Editing a minibinder against a bS18 N-acetyltransferase

The target is [ribosomal protein bS18]-alanine N-acetyltransferase from Vagococcus vulneris.

Target sequence: MTMYQLIEPTSVTNELTVTLYKLSQAAFDFGSPWTEQQFADALANSNNRTLIICDDQSQNTLAYCTIQVVLDEAELLAIAVSPEQQGKNTGKRIWYEMKKLLRTEGCHKCFLEVRESNQIARSFYETLGFERIGTRKKYYHFPTESAILMAISL

Starting binder: ETVEELMARLSKDEKDYLEEALRKLEPWEFSFAATRKLSELGFSEEEIKQLLVRYRRIFREEAAKE

All structures and outcomes here come from computer prediction rather than measurement, and real binding may differ.

Candidate 1. Problem: Could Ala63→Asp, in binder helix 4, boost affinity for the target? Solution: No, predicted binding falls sharply. Ala63 rests against target Leu149 and forms a backbone hydrogen bond with target Thr135. With aspartate, no reliable bound arrangement emerges, perhaps because so close an approach leaves little room for a larger, charged group. The starting binder remains the working design.

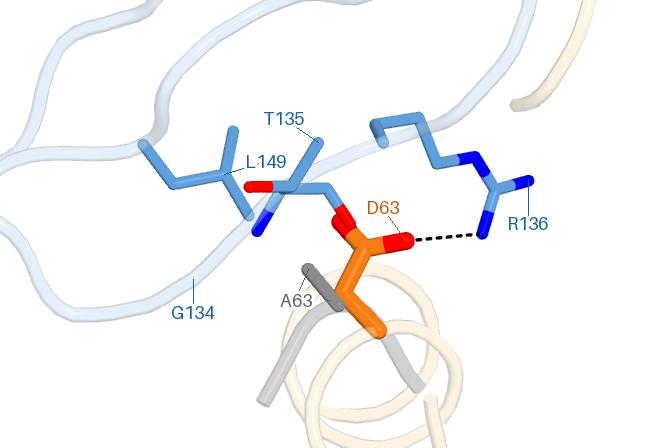
Ala63→Asp near target Thr135 and Leu149, with the old side chain gray, the new one orange and target residues blue. Each close-up shows one of several predicted models, with close polar atoms joined by dashes; the discussion ignores those that don't recur across predictions.

Candidate 2. Problem: Does Phe59→Met, in helix 4, reduce affinity? Solution: No, it raises predicted affinity. Phenylalanine touches target Arg136, Tyr139 and Leu149, whereas methionine touches only Arg136. The flexible chain may let its neighbors settle differently: binder Leu22, Arg56 and Arg60 gain contacts with target Arg136, Gln68 and Leu149, respectively. Meanwhile, binder Arg56 loses its salt bridge to target Glu75, and binder Ala63 leaves Leu149. This becomes the working design.

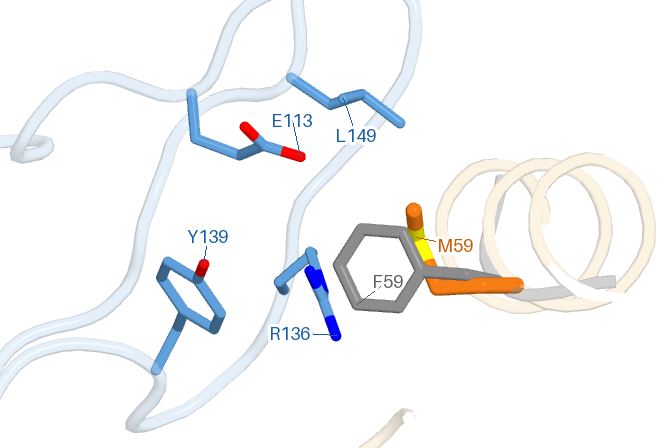
Phe59→Met beside target Arg136, Tyr139 and Leu149.

Candidate 3. Problem: Would Glu26→Tyr, in the binder loop before helix 3, disrupt binding? Solution: Yes, binding is expected to weaken. Glutamate hydrogen-bonds to target Trp34, while tyrosine instead leans on target Tyr139 and Tyr140. Aromatic packing apparently cannot repay the lost bond, and Glu26 stays.

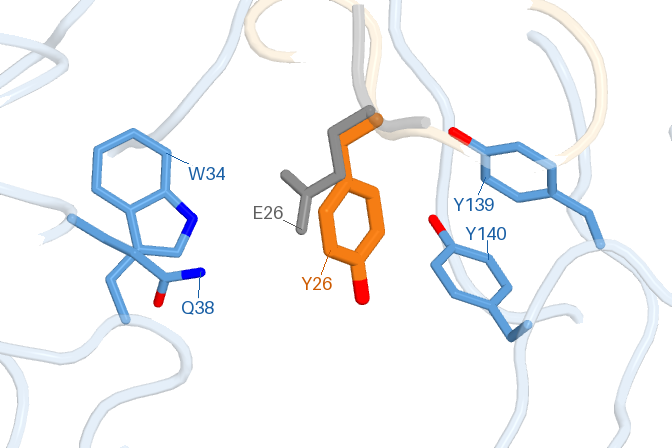
Glu26→Tyr among target Trp34, Tyr139 and Tyr140.

Candidate 4. Problem: Is Glu46→Asp, in helix 4, a gain or a loss? Solution: Seemingly neither, as predicted binding holds level. Glutamate only grazes target Leu71, and the shorter aspartate makes no lasting contact, so little seems at stake. The edit is not kept.

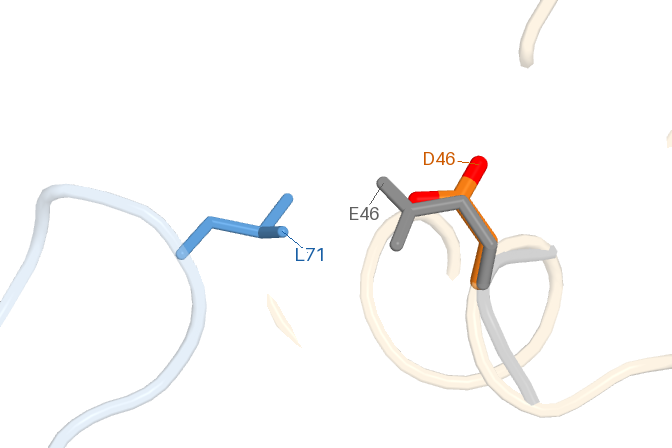
Glu46→Asp near target Leu71.

Candidate 5. Problem: Does Arg57→Leu, in helix 4, affect how the binder binds? Solution: It seems to: modelled binding weakens. Arginine forms salt bridges with target Asp72 and Glu73. Leucine, short and uncharged, offers these acids nothing and finds no other stable partner. Arg57 stays.

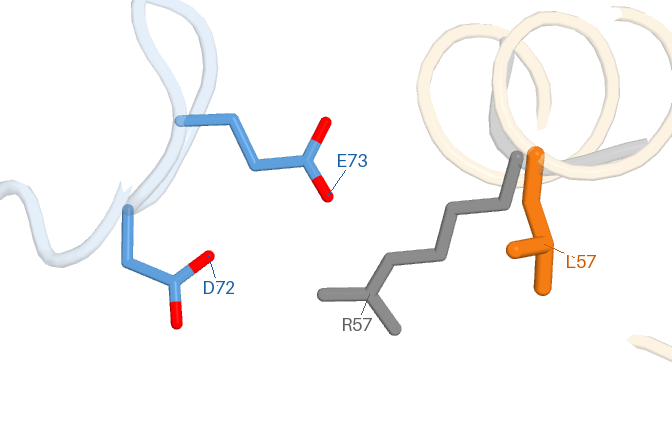
Arg57→Leu opposite target Asp72 and Glu73.

Candidate 6. Problem: Could Leu22→Met in helix 2, with Gln50→Phe and Val53→Asn in helix 4, boost affinity? Solution: No, predicted affinity drops. Met22 keeps the backbone hydrogen bond to target Arg136, and Phe50 packs against target Leu71, which glutamine only brushed. Asn53 keeps Leu71 but trades target Val70 for a hydrogen bond to target Glu73. Binder Arg56 regains target Glu75, but binder Glu26, Trp28 and Lys49 lose target Trp34, Ala42 and Val70, respectively. These losses may outweigh the gains, though no single edit can be blamed. None is kept.

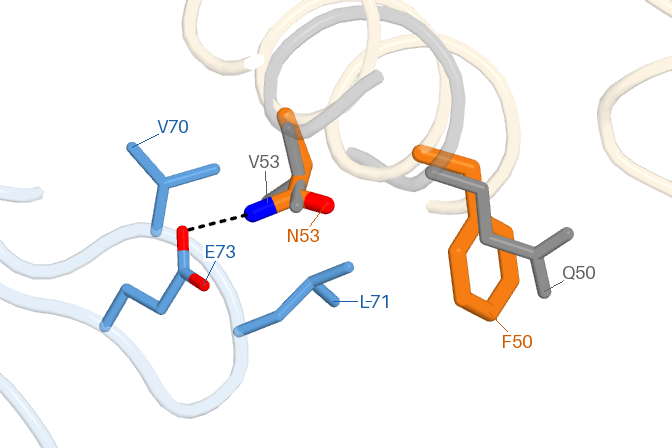
Val53→Asn and Gln50→Phe beside target Val70, Leu71 and Glu73.

Candidate 7. Problem: Does Ala64→Leu, in helix 4, reduce affinity? Solution: Yes, it lowers predicted affinity. Alanine skims target Ile133 and Gly134, and leucine packs against Ile133. That added hydrophobic contact does not explain the decline. Ala64 stays.

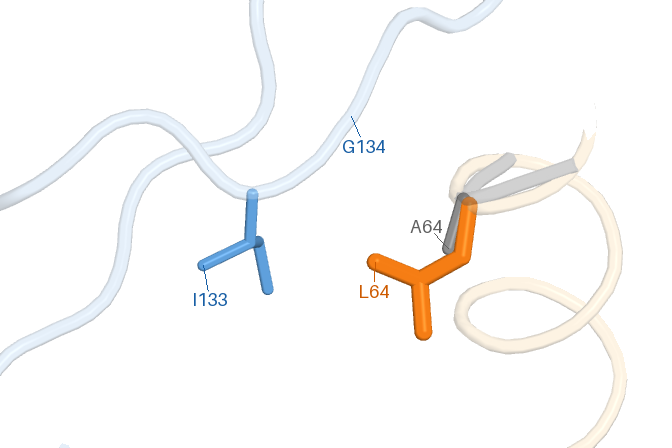
Ala64→Leu beside target Ile133 and Gly134.

Candidate 8. Problem: Would Pro27→Leu and Glu29→Arg in helix 3, with Glu66→Arg at the binder's tail, disrupt binding? Solution: Yes, predicted binding is severely disrupted. Pro27 sits against target Glu75, Glu29 lightly touches target Gln38, and Glu66 brushes target Thr135 and Lys137. The variant has no dependable placement on the target. Losing proline's rigidity or reversing either charge could be responsible, and all three edits are dropped.

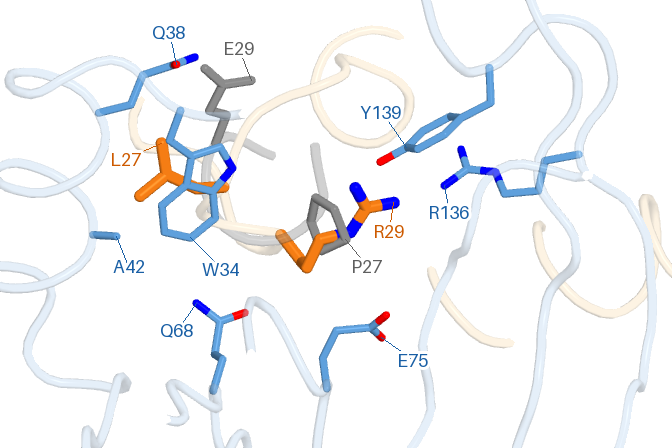
Pro27→Leu and Glu29→Arg, laid onto the earlier design's pose, near target Gln38 and Glu75.

Candidate 9. Problem: Is the combination of Arg56→Tyr, Arg57→Phe and Ala63→Ser, all in helix 4, a gain or a loss? Solution: Seemingly a large loss in predicted binding. Arg56 hydrogen-bonds to target Gln68, Arg57 pairs with target Asp72 and Glu73, and Ala63 bonds to the backbone of target Thr135. The variant's position is too uncertain to read new contacts. Removing two positive charges beside an acidic surface is a plausible cause, though serine may contribute. The working design stands.

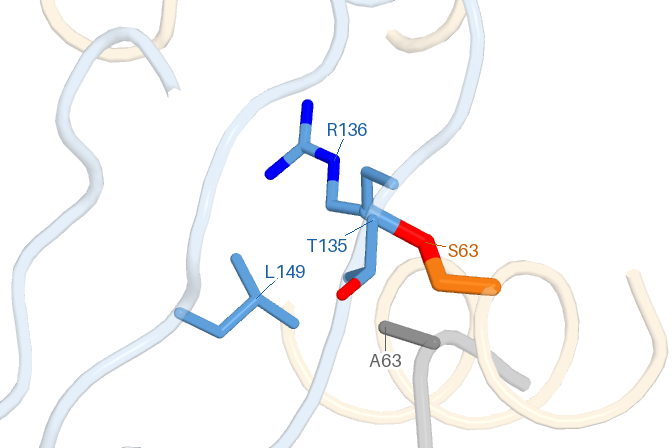
Ala63→Ser near target Thr135, Arg136 and Leu149.

Candidate 10. Problem: Do Leu25→Met in the loop, Trp28→Phe in helix 3 and Val53→Ile in helix 4 affect binding? Solution: They don't appear to change predicted strength. Met25 makes a backbone hydrogen bond to target Tyr139, which leucine only grazed. Phe28 keeps tryptophan's contacts with target Trp34, Gln38, Ala42 and Leu77 but loses Asp41. Ile53 keeps target Leu71 and swaps Val70 for Glu73, while binder Leu52 also leaves Val70. These like-for-like edits may be harmless or may cancel out. They are not carried forward.

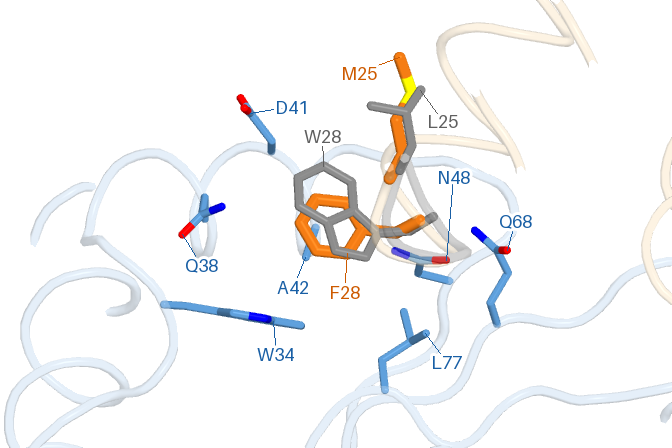
Trp28→Phe and Leu25→Met, with target Trp34, Gln38, Ala42 and Leu77.

Candidate 11. Problem: Could Leu52→Ile, in helix 4, boost affinity? Solution: Yes, predicted binding improves greatly. Both side chains pack against target Val70, so the contacts do not account for the gain. Isoleucine branches closer to the backbone and might fit better there or within the binder itself. This becomes the working design.

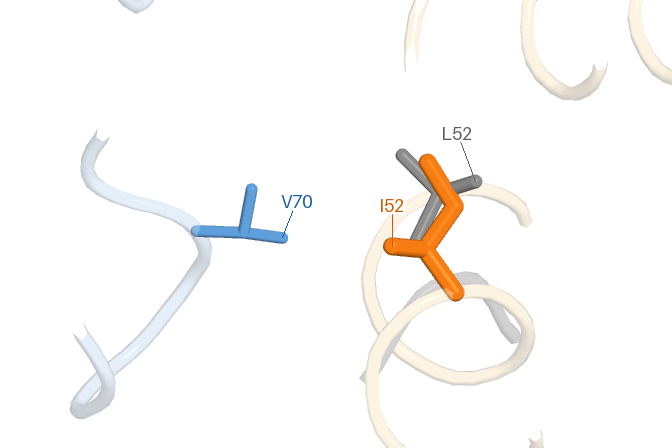
Leu52→Ile beside target Val70.

Candidate 12. Problem: Does Ser31→Leu, in helix 3, reduce affinity? Solution: No, it leaves predicted affinity about as it is. Serine's hydrogen bond to target Gln68 gives way to packing against target Asn47, Gln68 and Val70, apparently an even trade. Ser31 stays.

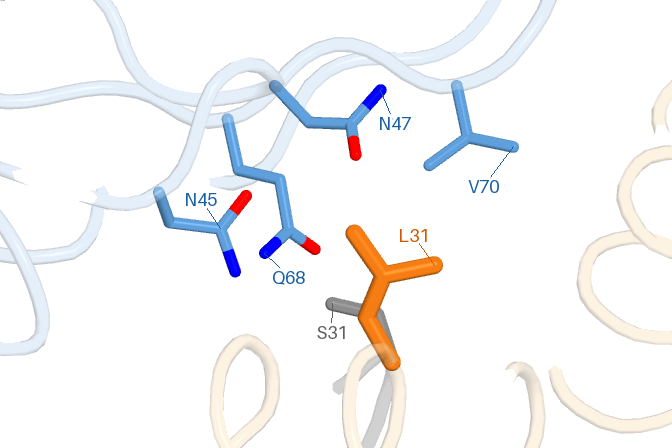
Ser31→Leu among target Asn47, Gln68 and Val70.

Candidate 13. Problem: Would Glu26→Asp in the loop, Trp28→Phe in helix 3 and Glu66→Gln at the tail disrupt binding? Solution: No, they enhance modelled binding. Asp26 preserves the hydrogen bond to target Trp34. Phe28 keeps target Trp34, Asp41, Ala42 and Leu77 and adds Asn45 and Asn48, perhaps because the smaller ring seats differently. Gln66 still lies against target Thr135 and Lys137 but gives up the salt bridge to Lys137. Binder Arg56 also recovers its salt bridge to target Glu75. Credit belongs to the set, and all three edits enter the working design.

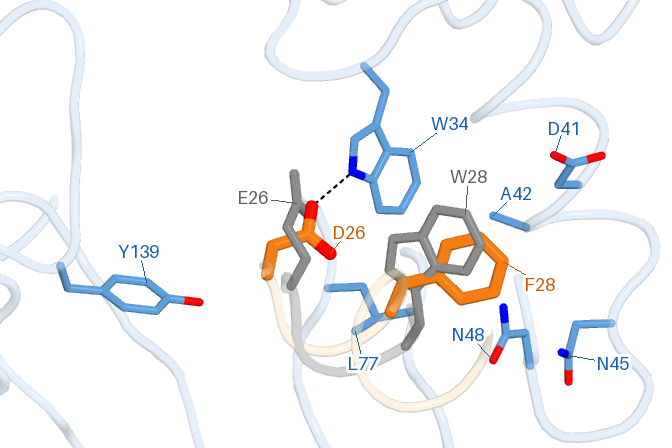
Trp28→Phe and Glu26→Asp, with target Trp34, Asn45, Asn48 and Leu77.

Candidate 14. Problem: Is Arg60→Gln, in helix 4, a gain or a loss? Solution: Seemingly a heavy loss in predicted affinity. Glutamine preserves arginine's packing against target Phe111 and Leu149 but cannot form its salt bridges to target Glu73 and Glu75. Binder Arg57 loses its bridge to target Asp72 as well. Since the packing survives, the charge is probably what matters. Arg60 stays.

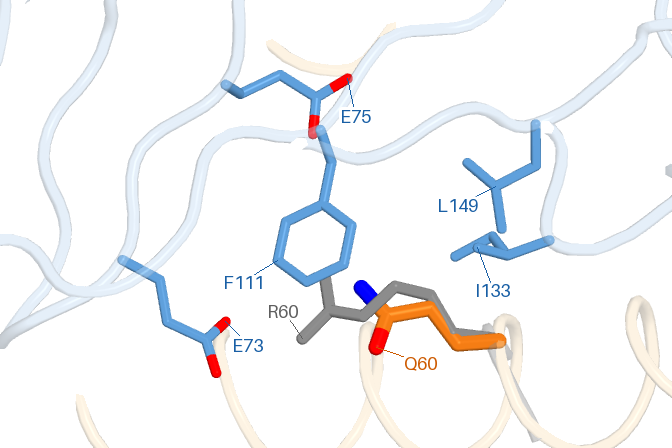
Arg60→Gln among target Glu73, Glu75, Phe111 and Leu149.

Candidate 15. Problem: Do Arg23→Pro in helix 2, with Arg56→His and Ala63→Glu in helix 4, affect binding? Solution: They seem to: predicted binding weakens drastically. Arg23 only skirts target Arg136 and Tyr139, but Arg56 holds target Gln68 and Glu75, and Ala63 nestles against target Gly134 and Thr135. No trustworthy complex emerges for the variant. Proline can break a helix, histidine is shorter than arginine and mostly neutral, and glutamate may crowd position 63, so any could be responsible. None is kept.

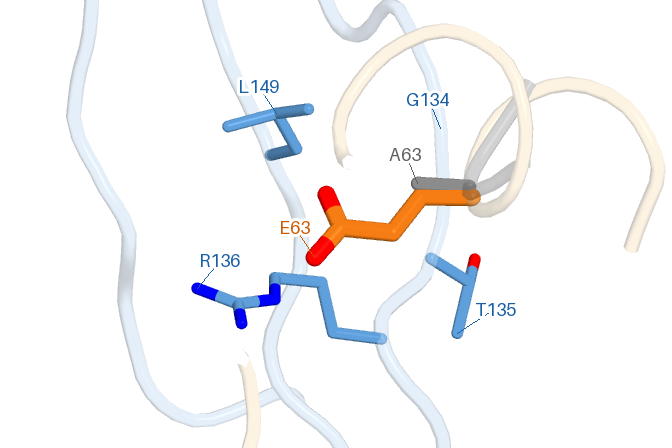
Ala63→Glu, laid onto the earlier design's pose, near target Gly134 and Thr135.

Candidate 16. Problem: Could Ser31→Leu, in helix 3, boost affinity in the current working design? Solution: No, predicted binding stays about level. Leucine replaces the hydrogen bond to target Gln68 with packing against target Asn47 and Gln68. Binder Pro27 gains a backbone hydrogen bond to Gln68 and a contact with target Leu77, yet these bring no net advantage. Ser31 remains.

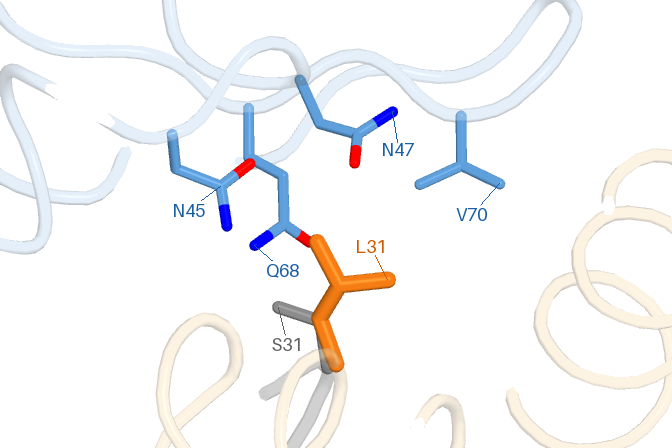
Ser31→Leu beside target Asn47 and Gln68.

Candidate 17. Problem: Do Arg23→Glu in helix 2, Phe28→Met in helix 3 and Arg57→Leu in helix 4 reduce affinity? Solution: Yes, predicted affinity falls steeply. Position 23 remains marginal to target Arg136 and Tyr139. Met28 keeps target Trp34, Ala42 and Leu77 but loses Asp41, Asn45 and Asn48. Leu57 forfeits the salt bridges to target Asp72 and Glu73, and binder Asp26 loses its bond to Trp34. Arg57→Leu was unfavorable alone and probably contributes, but the shares are unknown. All three are dropped.

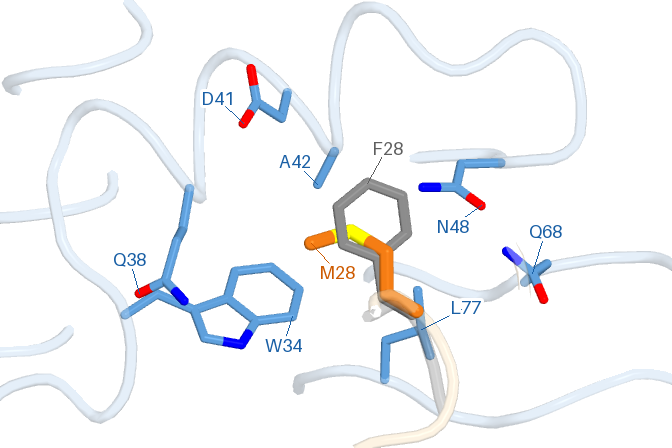
Phe28→Met among target Trp34, Asp41, Ala42, Asn48 and Leu77.

The best design overall is candidate 13, carrying Glu26→Asp, Trp28→Phe, Leu52→Ile, Phe59→Met and Glu66→Gln. Its interface is modelled with confidence, and it is predicted to bind far better than the start.

Final binder: ETVEELMARLSKDEKDYLEEALRKLDPFEFSFAATRKLSELGFSEEEIKQLIVRYRRIMREEAAKQ

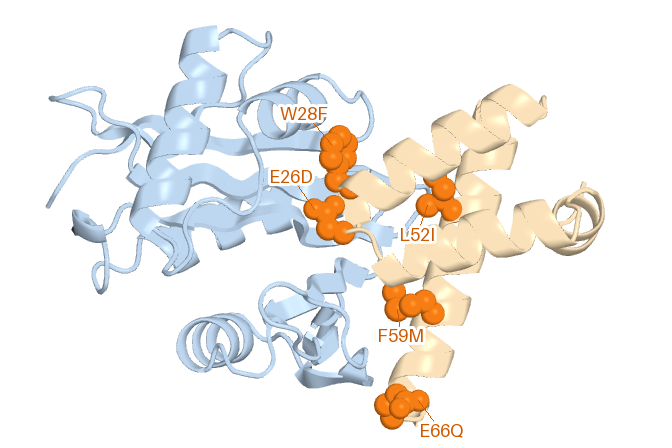
The final complex, with the target pale blue, the binder pale orange and side chains that differ from the start as orange spheres.

The predictions favor a binder that meets the target's acidic Asp72, Glu73 and Glu75 with arginines at 57 and 60, and probably at 56. They favor an aromatic ring at binder position 28, against target Trp34, Ala42 and Leu77, and an acid at 26 that hydrogen-bonds to Trp34. Isoleucine is preferred to leucine at 52, near the hydrophobic target Val70 and Leu71, and methionine to phenylalanine at 59, against target Arg136. Alanine suits 63, where the binder's backbone meets target Thr135, while 31 and 46 tolerate the alternatives tried. The predictions argue against removing the arginines' charge, putting an acid at 63, or adding bulk at 26 or 64 merely to gain packing.